# Fitting a Helical Minibinder to a DUF2299 Strand and Its Loops

How does a helical protein grip a patch where greasy side chains, charges and backbone lie side by side? That is the problem on this DUF2299 family protein from a Candidatus Helarchaeota archaeon. All structures and outcomes here are computed, and none comes from an experiment.

The target: MDRKQVEKKIKDWCMDEGIFKIKRPSDPKTDFIIDLTYPFNHPRPMSFVVLVPKERDLLKIICGTKISPPHLQCLKKPEIRQRFLQTFTKNMLFIQVIHSIKHEKNVPVFWELSDQIYFDGLNKNEFFKAIRKVYFAAISAILLLNELCTPGEIAKTTPEMDHIPFYG

The starting binder, 85 residues long: GEEEYAKVAYKVYEGFKKDNVTEEEIIEFLKIFLEQGPEEEIKKYKNFARDFFIDANKYKKKYKVSEELKKLFKEGVEFYKKNFQ

The target offers K11 and M15 in helical structure, K21, I22, K23 and D35 in strands, and G18, I19, F20, R24 and P25 in loops. The binder meets them with its first and third helices. Every swap is in the binder, and each step is compared with the running best, initially the starting design.

## A9N

What does A9N do to the strength of the complex? It weakens it, by prediction. A9, in helix 1, only grazes the target's I22, and the variant has no reliable placement on the target. Asparagine may be too polar beside isoleucine, or too poor a helix former. We keep alanine.

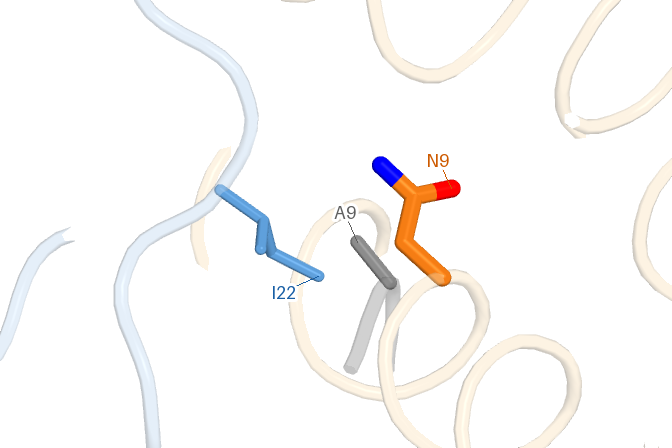
A9N beside the target's I22, with the old side chain gray, the new one orange and target residues blue. Here and below, any dashes link polar atoms that lie close in one sampled model; only those that persist from model to model count as bonds in the text.

## A9Y/Y10M

Would we regret ordering A9Y/Y10M? Probably, since predicted binding falls sharply. Y10 lies against the target's I22, R24 and P25, and the variant's contacts are too uncertain to read. Bulk at position 9 or loss of the ring at 10 could be responsible. Neither swap stays.

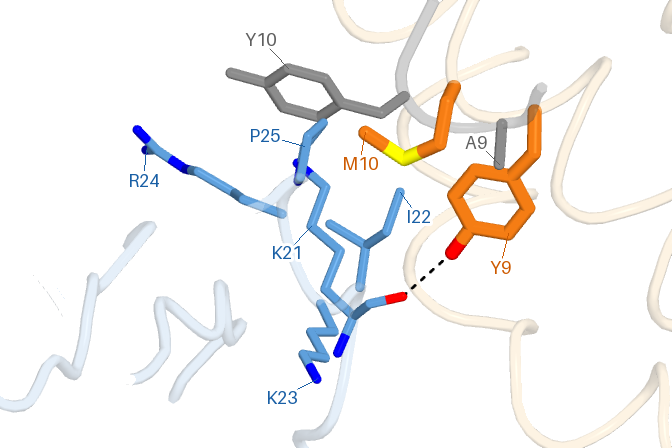
A9Y/Y10M with target residues K21 through P25.

## K18E/K44Y

Does K18E/K44Y loosen the binder's hold? Yes, greatly, in the model. K18 has no lasting target contact, while K44, in helix 3, rests on the target's M15. No dependable arrangement emerges. Tyrosine might crowd M15, but the charge reversal at 18 could also matter. We drop both.

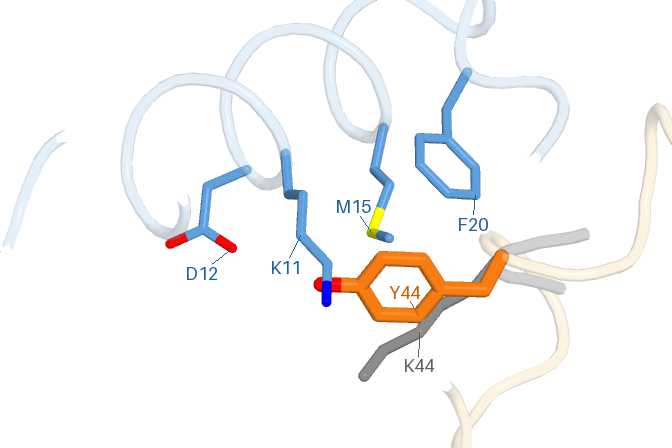
K44Y, laid onto the earlier design's pose, with the target's K11, D12, M15 and F20.

## E2W/N47F

Is E2W/N47F an improvement? No, it is a large predicted regression. E2 forms a salt bridge with the target's K11, and N47 hydrogen-bonds to the backbone of its G18 and F20. The new aromatic side chains cannot reproduce that pairing, which may explain why the variant finds no convincing fit. Both originals stay.

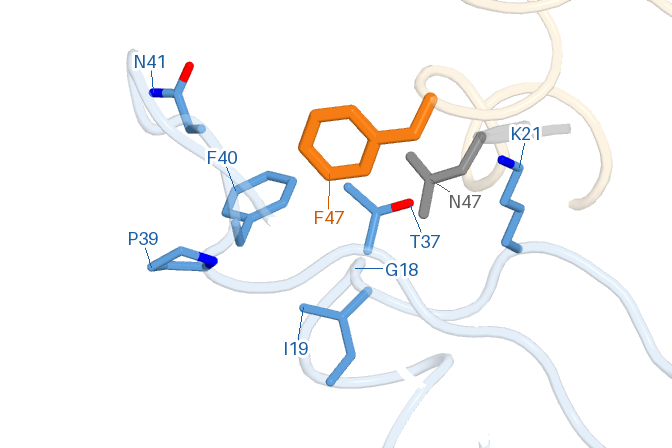
N47F amid the target's G18, I19, K21, T37, P39, F40 and N41.

## Y45A

Would Y45A disrupt binding? Yes, severely, the prediction says. Y45, in helix 3, covers the target's F20 and I22, and with alanine the binder's position becomes uncertain. A methyl group presumably cannot replace a ring across that hydrophobic surface. Tyrosine remains.

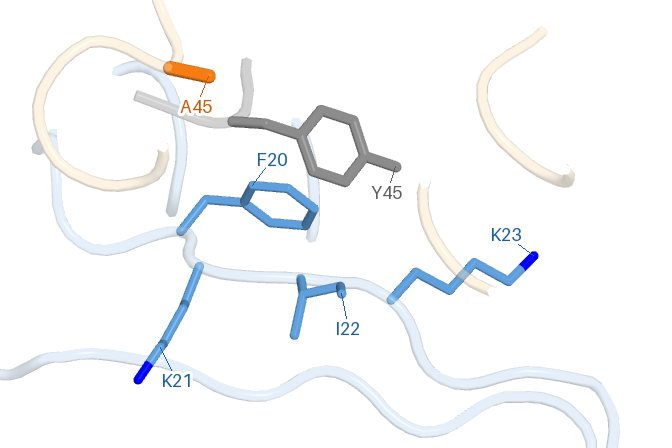
Y45A, laid onto the earlier design's pose, with target residues F20 through K23.

## A9L/F48E

What does A9L/F48E do to the complex? It is expected to weaken it greatly. F48 sits against the target's K21 and I22, and the variant yields no trustworthy contacts. A carboxylate might suit lysine, but burying it beside isoleucine is costly. Leucine at 9 could be equally to blame, and we discard the pair.

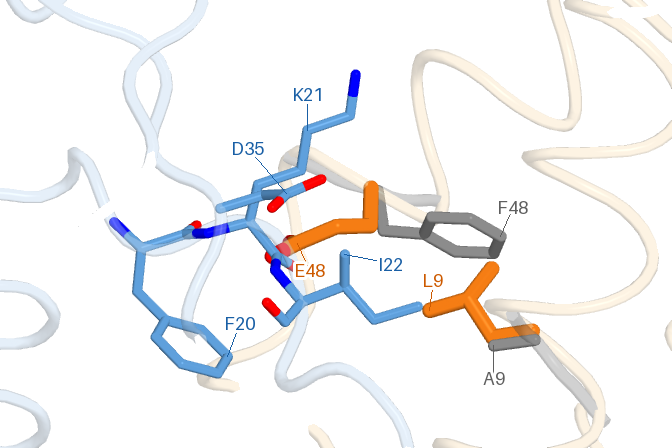
A9L/F48E, laid onto the earlier design's pose, with the target's F20, K21, I22 and D35.

## F48Q

Is F48Q a swap we would regret? Not really, as predicted binding is about the same. Glutamine lies against the target's K21 and I22 just as phenylalanine does, and the binder's K44 now also reaches F20. An aromatic ring seems optional here. With no clear gain, F48 stays.

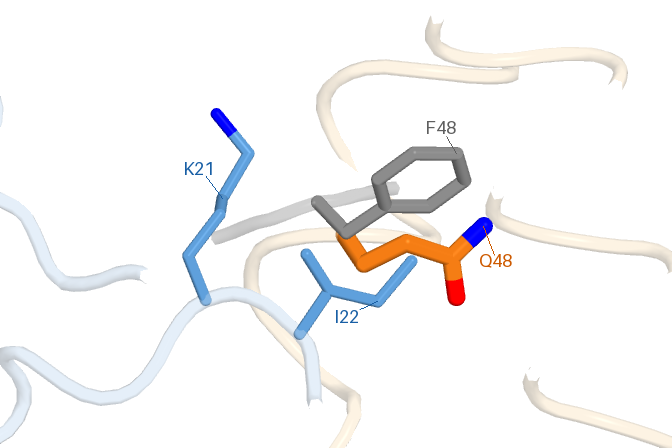
F48Q beside the target's K21 and I22.

## A9V/D51E

Does A9V/D51E reduce the hold on the target? Yes, the modelled hold is weaker. D51 forms a salt bridge with the target's K21, and the variant's placement is too doubtful to tell whether glutamate keeps it. The longer acid may fit badly, or branched valine may unsettle helix 1. We keep neither.

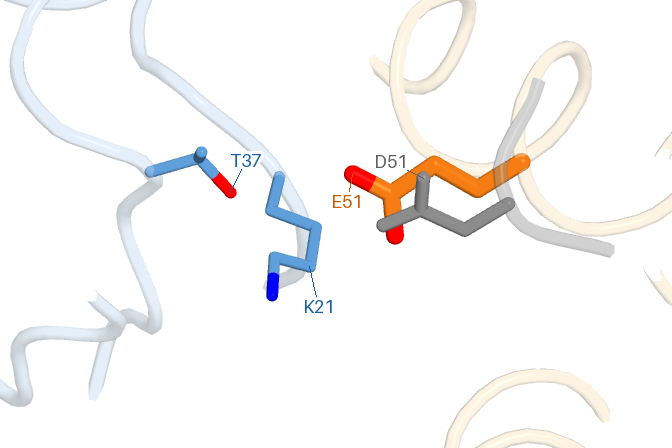
D51E near the target's K21 and T37.

## Y10I/F48L

Does Y10I/F48L improve binding? No, it is predicted to be neither better nor worse. I10 retains the target's I22 and P25 but loses R24, while L48 still meets K21 and I22. The binder shifts, bringing N47 against K21 and breaking E2's salt bridge with K11. Gains and losses may cancel, and the starting design remains the running best.

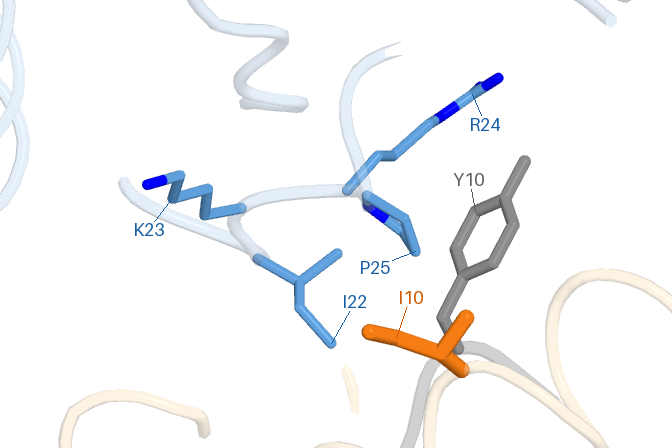
Y10I with target residues I22 through P25.

## K44A

Would K44A disrupt the complex? No, it greatly enhances predicted binding. Lysine contacts the target's M15, whereas alanine nestles against both M15 and F20. A small, nonpolar, helix-favoring residue plausibly fits this greasy spot better than a long charged one. K44A joins the running best.

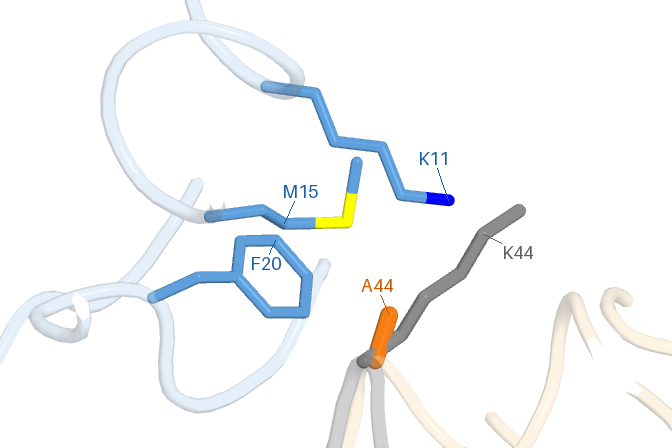
K44A with the target's K11, M15 and F20.

## E2D

What does E2D do to binding strength? It lowers it, in the calculation. Both acids form the salt bridge with the target's K11, so the contacts do not explain the loss. Aspartate's shorter reach may strain the pairing. Glutamate stays.

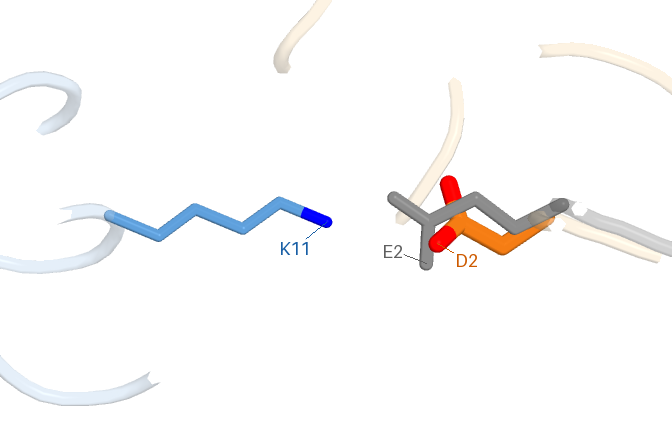
E2D beside the target's K11.

## A9T/Y45V

Would we be sorry to order A9T/Y45V? Probably, because predicted binding is much worse. T9 makes fuller contact with the target's I22, but V45 loses F20 and I22 and finds no steady partner. Elsewhere, the binder's E3 gains hydrogen bonds to the target's S26, and its K17 leaves the like-charged R24. Given Y45A, the missing ring is the likelier cause. We pass on both.

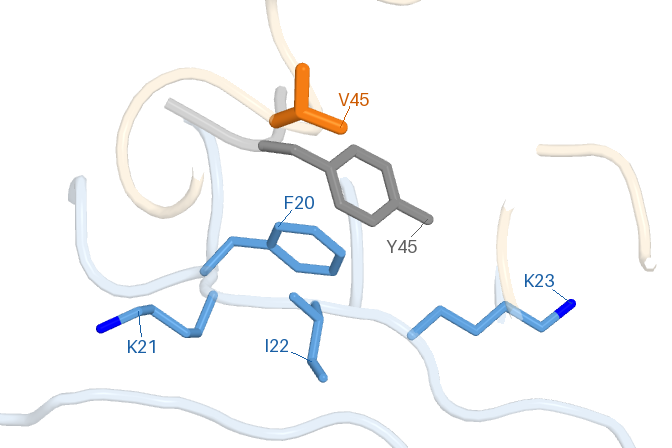
Y45V with target residues F20 through K23.

## A6S/Y10W

Does A6S/Y10W weaken the grip? No, the predicted grip becomes firmer. S6 brushes the target's P25 as well as the I22 and K23 that alanine skims. W10 keeps tyrosine's partners, I22, R24 and P25, and the binder's K17 no longer sits near R24. A broader ring and less repulsion could both help, though neither swap is tested alone. Both enter the running best.

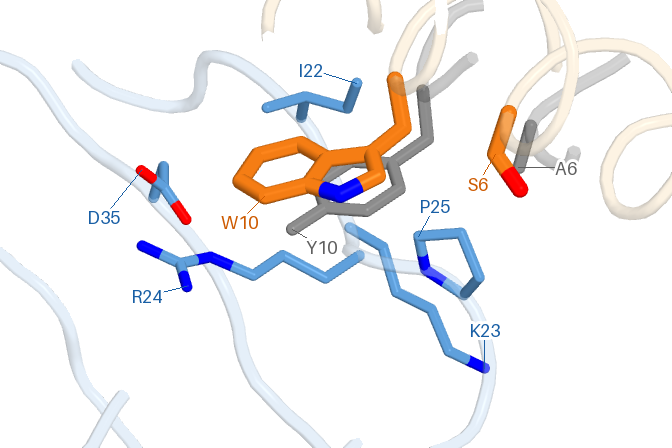
A6S/Y10W with the target's I22, K23, R24, P25 and D35.

## K60L

Is K60L an improvement? No, computed binding is essentially unchanged. Neither lysine nor leucine at this helix 3 position keeps any contact with the target, so there is little to gain directly. Lysine stays.

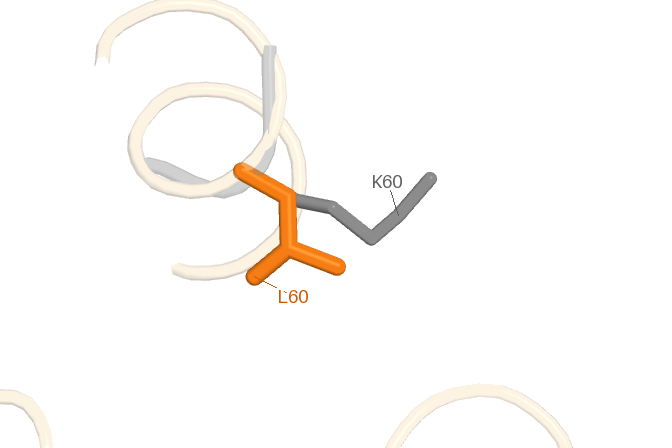
K60L, with no target residue close enough to be drawn.

## Y13L/I32L

Would Y13L/I32L disturb binding? No, it is predicted to enhance it. Y13 hydrogen-bonds to the target's D35 in the starting design, but by now only skims K21 and D35. L13 lightly touches K21 and I22, while position 32, in helix 2, has no steady target contact either way. These faint contacts hardly explain the gain, which cannot be assigned to either swap. We keep both.

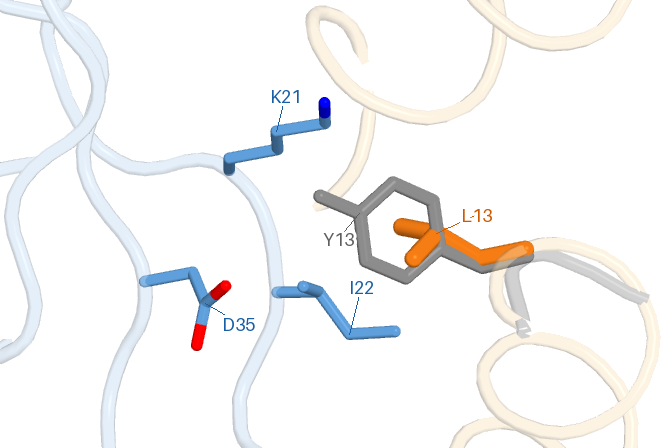
Y13L near the target's K21, I22 and D35.

## What This Target Wants

The best design carries A6S/Y10W/Y13L/I32L/K44A. It is predicted to bind far better than the start, with a confidently modelled interface.

Its sequence: GEEEYSKVAWKVLEGFKKDNVTEEEIIEFLKLFLEQGPEEEIKAYKNFARDFFIDANKYKKKYKVSEELKKLFKEGVEFYKKNFQ

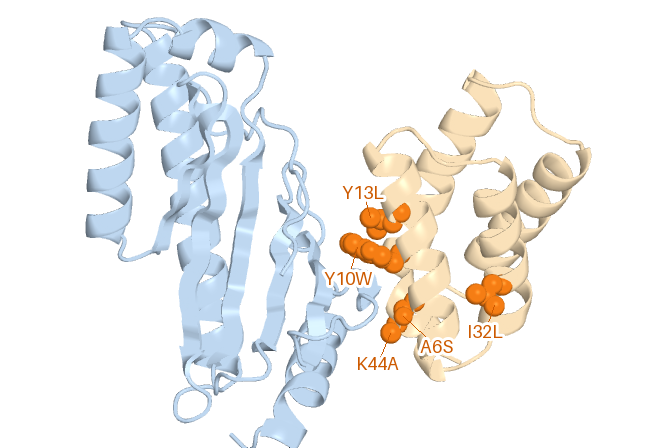
The whole final complex, with the target pale blue, the binder pale orange and side chains that differ from the start as orange spheres.

So what do the predictions favor? They favor nonpolar cover for the target's M15, F20, I22 and P25. On the binder, that means small alanine at 44 against M15 and F20, a large ring at 45 over F20 and I22, and tryptophan at 10 across I22, R24 and P25, with K7 also resting on P25. Position 48 accepts several uncharged side chains against K21 and I22.

Around this core, the favored design keeps E2 paired with the target's K11, D51 with K21, and N47 with the loop backbone, although 47 and 51 change only alongside other swaps. Likewise, S6, L13 and L32 have support only as members of pairs.

The predictions argue against shrinking Y45, shortening E2 or putting asparagine at 9. Every other replacement of A9, and both tyrosine at 44 and glutamate at 48, appears only in a losing pair, so each is suspect without being individually convicted.